Student: How can a nanobody grip a site that mixes greasy side chains with positively charged lysines? That is the problem posed by our target, large ribosomal subunit protein uL14.

The target sequence is: MAAARGRGGQVGTKAKVSLGLPVGAVMNCADNSGAKNLYTIACFGIKGHLSKLPSASIGDMILCSVKKGSPKLRKKVLQAIVIRQRRPWRRRDGVFIYFEDNAGVIANPKGEMKGSQITGPVAKECADIWPKVASNAGSVV

The starting nanobody is: QVQLQESGGGLVQAGGSLRLSCAVSGIIISDYMLYWYRQAPGKQRELVAIIVARDFTYYADSAKGRFTISRDNTKNTVYLQMDNLKPEDTAVYYCNADDGFDDYWGQGTQVTVSS

A model of the two together, with the target as the first chain:
């Protein structure tokens, strides 16, 4: 499985991807943590730089809140990794790809997921960066 | 046993400064997202500041430009430097540490800003 190759890799080596998720965007929560959606509060890429990004793309970390889901999760600002985006982006072979939804998974600063399962595919760009996300993915596209 | 103990609160005149400390035991703070929240009487608890790995910080609009969150990993301590305090900043301030699996809260420290 190609996902294992991202284990131990350096954070910050992400391929360029068109930014599809601005601050204020709501995405599906694809894990089984109890959250149904994620509201984007801040985007800081995979590096956590001092500069905030205005938008996120697949493989980025975001600060988010849960607007639908378990009460424990709904009142707190959390961190998530974007796994799918609707905004198309170009892969190195020249093919454009997109997903039918925007989705993320709740994760800690180390990239470990709160949930243990992911619904739907994980973009390859995300799986290459985040080994713990890749290990929980049923499919990588 | 995990403990978060806030200190440094008190009474201060408007325009003044306070530095809150949150001493943490039982966990290593470098593995956690670290927060300051506050709650004024009759209001919901609200976010003030966040510090995450590699020292990325985020501030609520009410805190931007006046408050600074920081940490000292060798002392396992989180700080909130509050400058140019206003009466609206009067609240109980809570430290919170969260690793995505477990979260821990302190008991809170009172900050009162007189006009």
């Amino acid at each position: 499985m190609a996902a294992a190759r991202g284990r131990g890799g350096q954070v910050g080596t992400k391929a360029k991807v068109s930014l599809g998720l601005p601050v204020g965007a709501v995405m599906n929560c694809a894990d089984n943590s109890g959250a149904k959606n994620l509201y984007t509060i801040a985007c800081f890429g995979i590096k956590g730089h001092l500069s905030k990004l205005p938008s996120a793309s697949i493989g980025d970390m975001i600060l988010c809140s849960v607007k639908k889901g378990s009460p424990k999760l709904r009142k707190k600002v959390l961190q998530a990794i974007v796994i799918r985006q609707r905004r198309p982006w170009r892969r190195r072979d020249g093919v454009f790809i997109y997903f039918e939804d925007n989705a993320g998974v709740i994760a800690n600063p180390k990239g470990e997921m709160k949930g243990s399962q992911i619904t739907g595919p994980v973009a390859k760009e995300c799986a290459d960066i985040w080994p713990k996300v890749a290990s929980n993915a049923g499919s990588v596209v | 046993q995990v403990q978060l103990q806030e200190s440094g609160g008190g009474l201060v005149q408007a325009g003044g400064s306070l530095r809150l400390s949150c001493a943490v035991s039982g966990i290593i703070i470098s593995d956690y997202m670290l927060y300051w929240y506050r709650q004024a009487p009759g209001k919901q608890r609200e976010l003030v500041a966040i510090i995450v790995a590699r020292d990325f910080t985020y501030y609520a609009d009410s805190a931007k430009g006046r408050f600074t969150i920081s940490r000292d990993n060798t002392k396992n301590t989180v700080y909130l430097q509050m400058d140019n305090l206003k009466p609206e900043d009067t609240a109980v301030y809570y430290c919170n540490a969260d690793d995505g699996f477990d979260d821990y809260w302190g008991q809170g420290t009172q900050v009162t800003v007189s006009s």

Tutor: It has to cover the hydrophobic surface while leaving each charge either a partner or access to water. All structures and binding effects here come from computation, not from experiment. Residues are numbered sequentially along each chain, with no antibody scheme. Every mutation is in the binder, and each design is built on and compared with the current lead, the best design so far.

Student: Which way does affinity move with L34→M/R54→G?

Tutor: It is predicted to stay about level, so the starting design remains the current lead. Position 34 makes no lasting contact with either side chain. In CDR2, R54 lies against target K47, whereas glycine only grazes target G48 and H49. The arginine seems to contribute little, perhaps because it sits beside another positive charge.

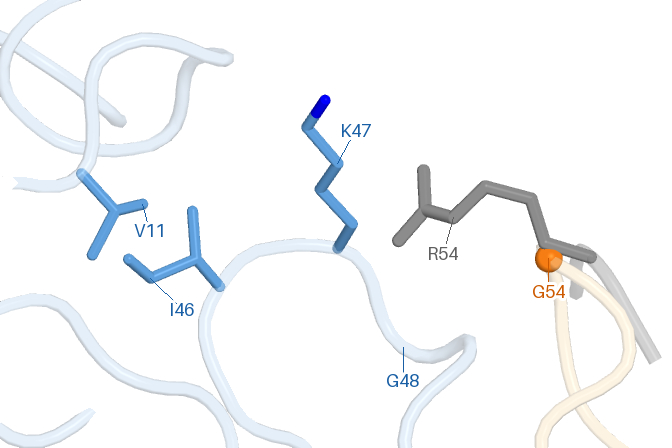
R54→G near target I46, K47 and G48, with the old side chain in gray, the new residue in orange and the target in blue. In every panel, a dashed line is a polar contact in that particular model; only those that persist from model to model count as bonds in the text.

Student: Is complex formation favoured or disfavoured by I50→Y/D103→N?

Tutor: Strongly disfavoured, in the prediction. Binder I50 rests on target V77, and D103 in CDR3 forms a salt bridge with target K76. The variant cannot be placed reliably, so its contacts are unknown. Crowding by tyrosine and loss of the charge pair are both plausible causes.

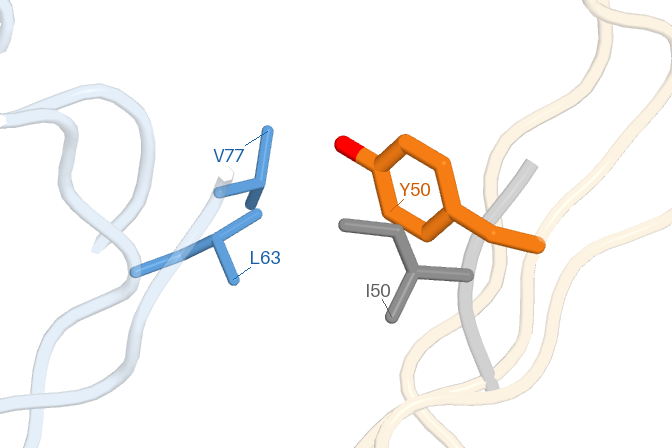
I50→Y beside target L63 and V77.

Student: Would V52→H/T57→D disrupt binding?

Tutor: No, modelled binding looks undisturbed, and the current lead stands. V52 only brushes target Q79, while histidine hydrogen-bonds to it and meets target F44 and P109. Position 57 goes from no steady contact to skimming target K52, and binder I50 gains target L63. These extra contacts bring no evident benefit.

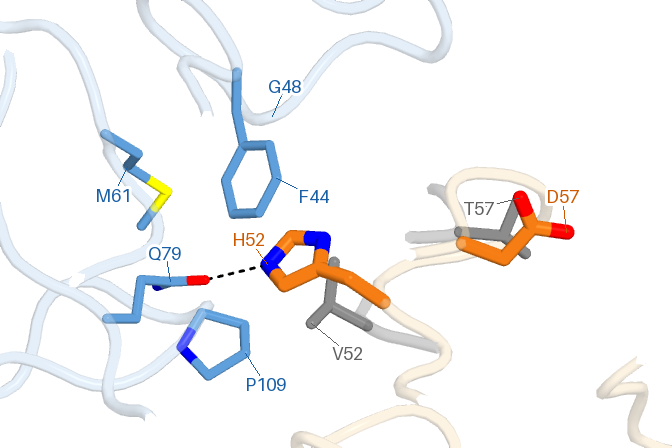
V52→H/T57→D with target F44, Q79 and P109.

Student: Where does D31→F/D103→S take the affinity?

Tutor: Far downward, by prediction. D31 in CDR1 pairs with target K110, and D103 with target K76. Both acids disappear, and no dependable bound arrangement emerges. Losing negative charge against these lysines may be the cause, though neither mutation is tested alone.

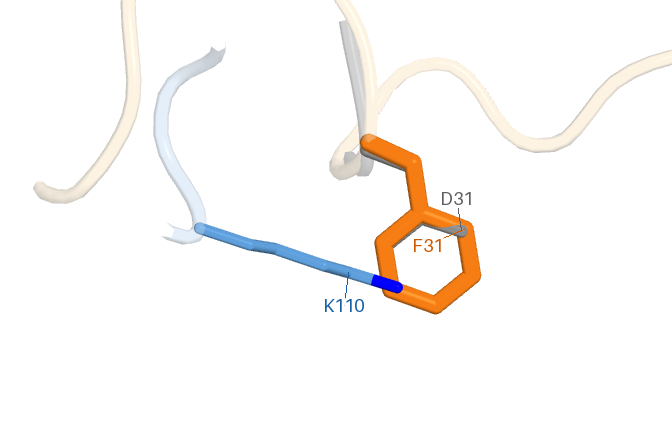
D31→F near target K110, with the variant laid onto the earlier design's pose.

Student: Does I50→T/Y58→F favour or disfavour the complex?

Tutor: It is predicted to disfavour it. Position 50 trades target V77 for L63. The ring at 58 keeps target I41 and L63 and adds A42, but binder N96 loses its hydrogen bond to target K76. A looser hold around K76 and V77 may outweigh the new packing.

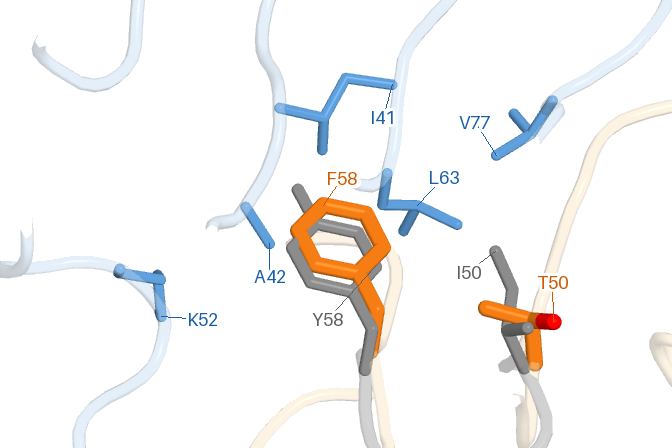
I50→T/Y58→F among target I41, A42, L63 and V77.

Student: Would R54→F disrupt binding?

Tutor: No, it enhances predicted binding, and this becomes the current lead. Arginine lay against target K47, while phenylalanine also reaches target F44 and I46. Neighbouring binder A53 gains packing with target M61 and P109 and a backbone hydrogen bond to Q79, although binder F56 and F101 let go of target G48 and E112, respectively. An uncharged ring appears to suit this largely hydrophobic patch.

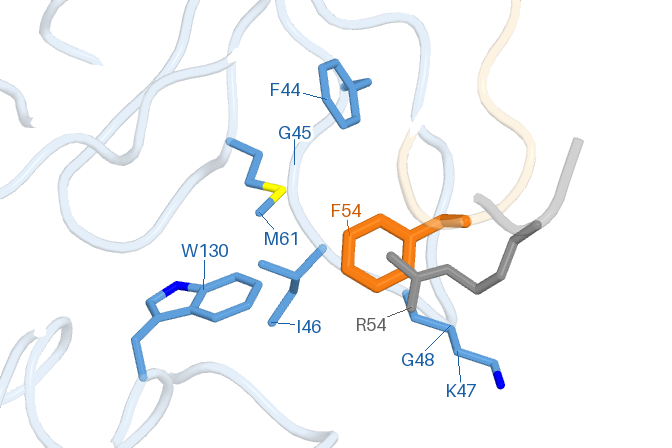
R54→F with target F44, I46, K47 and W130.

Student: In which direction does affinity go with L34→M/F54→L?

Tutor: Downward, as computed. Position 34 still has no steady contact, and leucine loses the ring's hold on target F44, I46 and K47. The new contacts of binder A53 vanish too. Since L34→M appears earlier in a neutral design, the likelier cause is that leucine lacks the ring's reach and flat face.

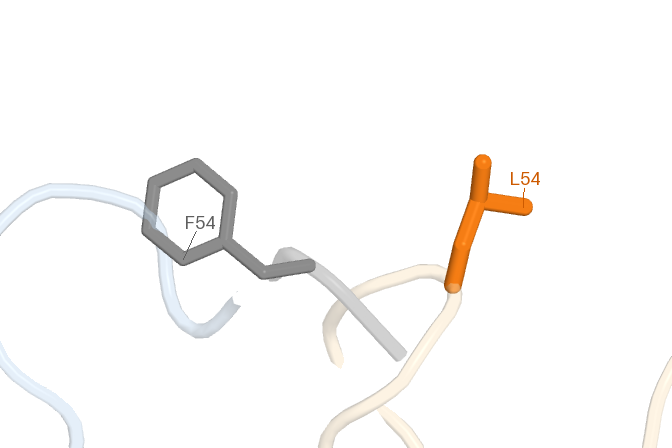
F54→L, with the old binder laid onto the new pose and no target residue close enough to draw.

Student: Is the complex favoured or disfavoured by D99→N?

Tutor: Neither, as predicted formation is about the same, so D99 stays. Its backbone hydrogen bond to target N108 fades to a slight touch with asparagine, and binder D31 loses its salt bridge to target K110. Neither interaction seems decisive.

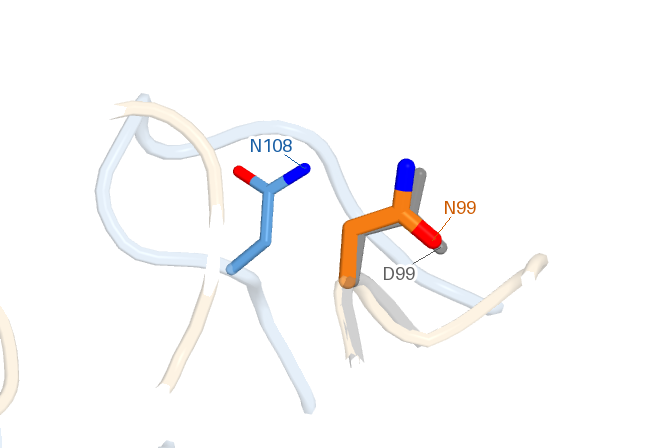
D99→N beside target N108.

Student: Would binding be disrupted by D31→K/V52→I?

Tutor: Yes, severely, according to the prediction. In the current lead, D31 pairs with target K110 and V52 nestles against target F44 and L63. The variant has no trustworthy placement. Lysine could repel K110 and isoleucine could fit poorly, but their effects cannot be separated.

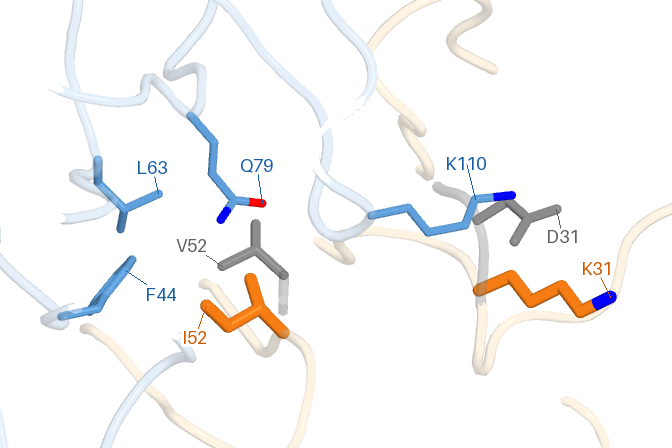
D31→K/V52→I with target F44, L63, Q79 and K110.

Student: How does affinity move with V52→I/F101→R?

Tutor: Sharply downward in the model. Isoleucine keeps target F44 but loses L63. F101 leans on target K114, whereas arginine scarcely reaches M113 and K114, possibly because like charges repel. Binder M33, Y35 and A53 also lose packing. Both designs containing V52→I fare badly, but each also adds a positive charge.

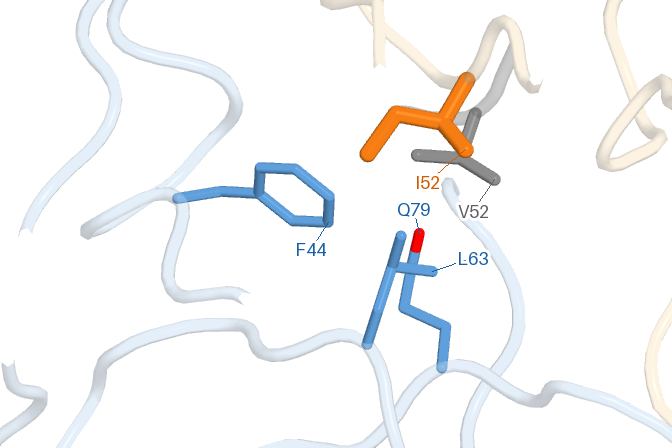
V52→I beside target F44, L63 and Q79.

Student: Does F56→R favour or disfavour complex formation?

Tutor: It heavily disfavours the computed complex. F56 sits against target A42, F44, S51 and L63. Arginine hydrogen-bonds to the backbone of target F44 and touches F44 and L50, but gives up the rest, and binder A53 loses its hydrogen bond to target Q79. The new bond apparently cannot repay the loss of a ring on hydrophobic surface.

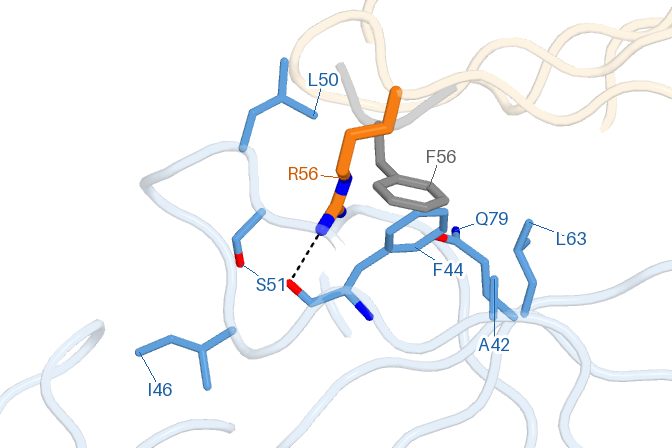
F56→R among target A42, F44, L50, S51 and L63.

Student: Would Y32→E/F56→Y interfere with binding?

Tutor: Yes, a large loss is expected. Y32 only skims target P109, while F56 occupies the patch around target F44 and L63. The variant's position is too uncertain to read contacts from. Burying a hydroxyl at 56 might be costly, but the glutamate could also be responsible.

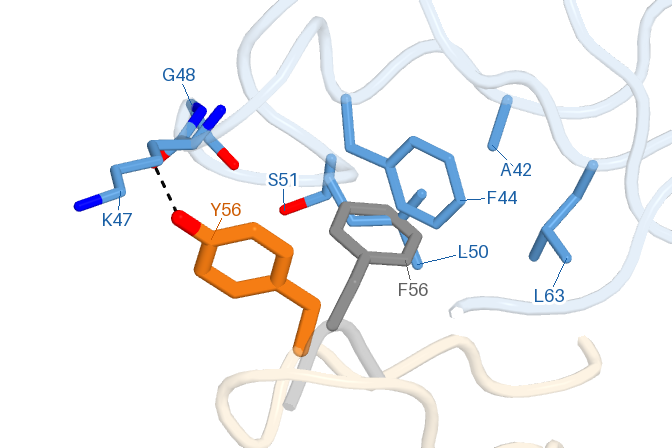
F56→Y near target A42, F44, S51 and L63.

Student: Which way does Y32→F/D102→N shift affinity?

Tutor: Upward, by prediction, and both mutations enter the current lead. Either ring at 32 just grazes target P109, and neither residue at 102 holds a contact. Binder F101 regains target E112, while D31 loses its salt bridge and A53 its contact with target M61. These changes do not explain the gain.

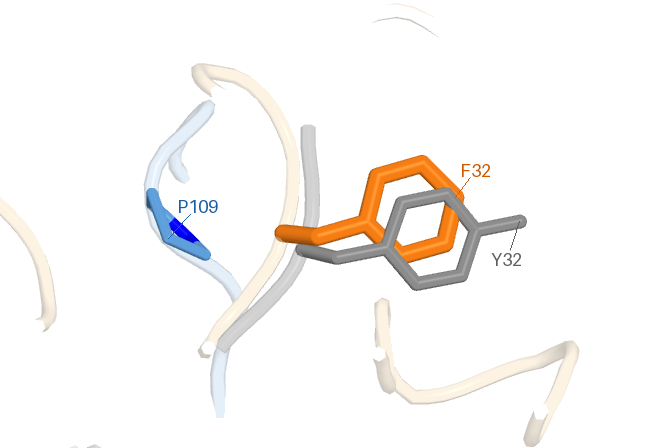
Y32→F beside target P109.

Student: Is formation of the complex favoured or disfavoured by Y58→H/G100→L?

Tutor: Greatly favoured in the model, making this the current lead. Histidine covers target I41 and L63, as tyrosine did. At 100 in CDR3, glycine offered only a backbone hydrogen bond to target K114. Leucine keeps it and adds packing against target I106, A107, N108 and K114. Filling that space is the likelier source of the gain, though the mutations arrive together.

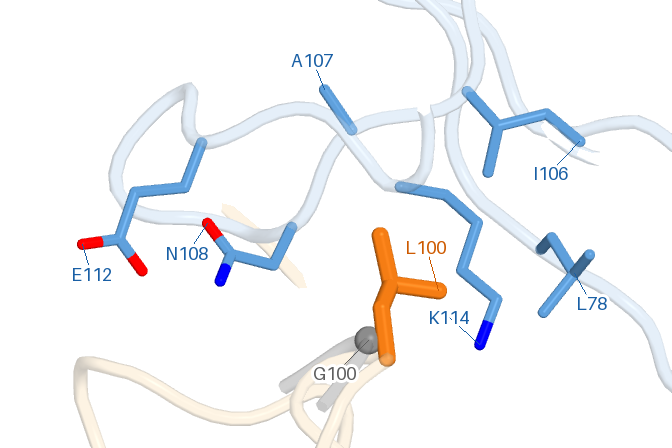
G100→L among target I106, A107, N108 and K114.

Student: Would F32→Y/D99→N upset binding?

Tutor: No, predicted binding is much the same, and the current lead stays. Position 32 remains at the fringe of target P109, and this time asparagine preserves the backbone hydrogen bond to target N108. That bond evidently needs no charge on the side chain.

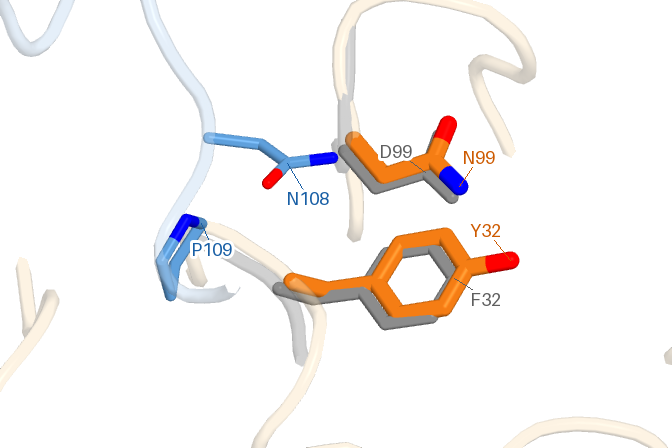
F32→Y/D99→N with target N108 and P109.

Student: Where does affinity head with A53→L/D98→E?

Tutor: Steeply downward, as modelled. A53 tucks against target M61 and P109 with its backbone bonded to Q79, and D98 forms a salt bridge with target K76. No reliable complex emerges for the variant. Both side chains grow, so crowding at 53 or a misaligned charge at 98 could explain it.

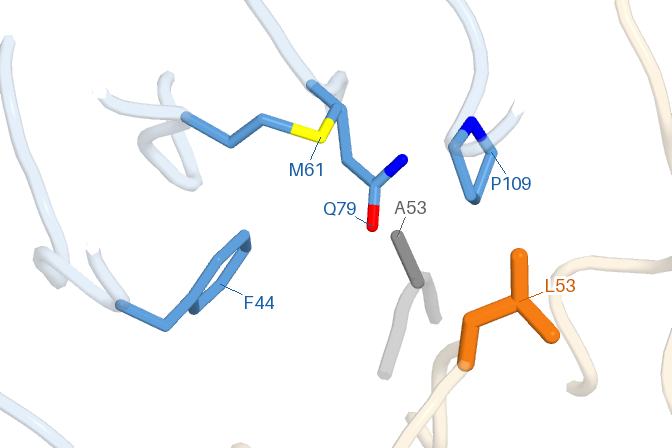
A53→L near target F44, M61, Q79 and P109.

Student: Does H58→Y/L100→V favour or disfavour the complex?

Tutor: Neither, in the prediction, so the current lead is kept. Both rings at 58 meet target I41 and L63. Valine loses target I106 but retains A107, N108 and K114, including the backbone bond, and binder F101 picks up target M113. The earlier gain survives with tyrosine restored, which points to the hydrophobic side chain at 100 as its source.

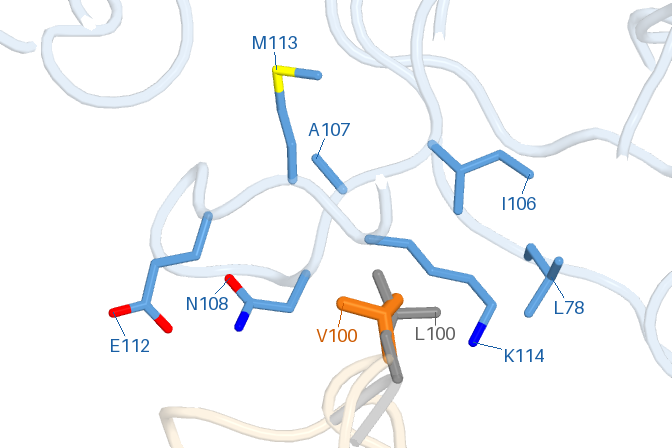
L100→V among target I106, A107, N108 and K114.

Student: Which design is best overall?

Tutor: The one carrying Y32→F/R54→F/Y58→H/G100→L/D102→N. It is predicted to bind far better than the start, and its interface is modelled with confidence.

Its sequence is: QVQLQESGGGLVQAGGSLRLSCAVSGIIISDFMLYWYRQAPGKQRELVAIIVAFDFTHYADSAKGRFTISRDNTKNTVYLQMDNLKPEDTAVYYCNADDLFNDYWGQGTQVTVSS

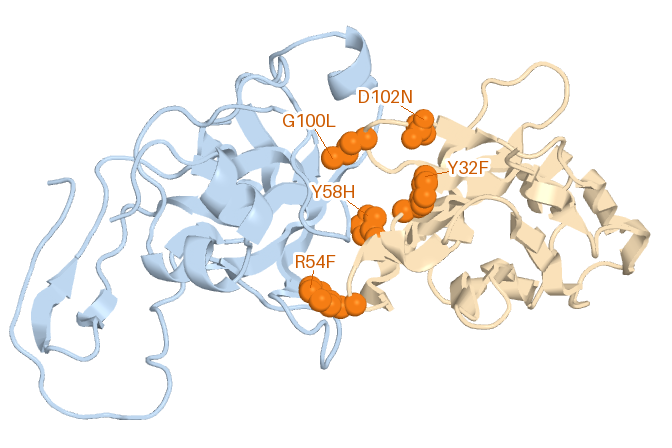
The whole final complex, with the target in pale blue, the binder in pale orange and the side chains that differ from the start as orange spheres.

Student: What does this target want from a binder?

Tutor: The predictions favour hydrophobic cover in two places. In CDR2, they prefer phenylalanine at 54 and 56, around target F44, with small V52 and A53 alongside and either histidine or tyrosine at 58. In CDR3, they favour leucine or valine at 100, against target A107, N108 and K114.

The best designs also keep binder D98, D103 and N96 around target K76, with Y35 and I50 on target V77, and they retain D31 and F101. Support for these is less direct, since it comes from contacts and paired mutations. Position 99 accepts aspartate or asparagine, and 32 seems to accept phenylalanine or tyrosine.

The predictions argue against arginine at 56 and, less certainly, against leucine at 54, positive charge at 31 or 101, removing the acid at 103, and much bulkier side chains at 50 or 53.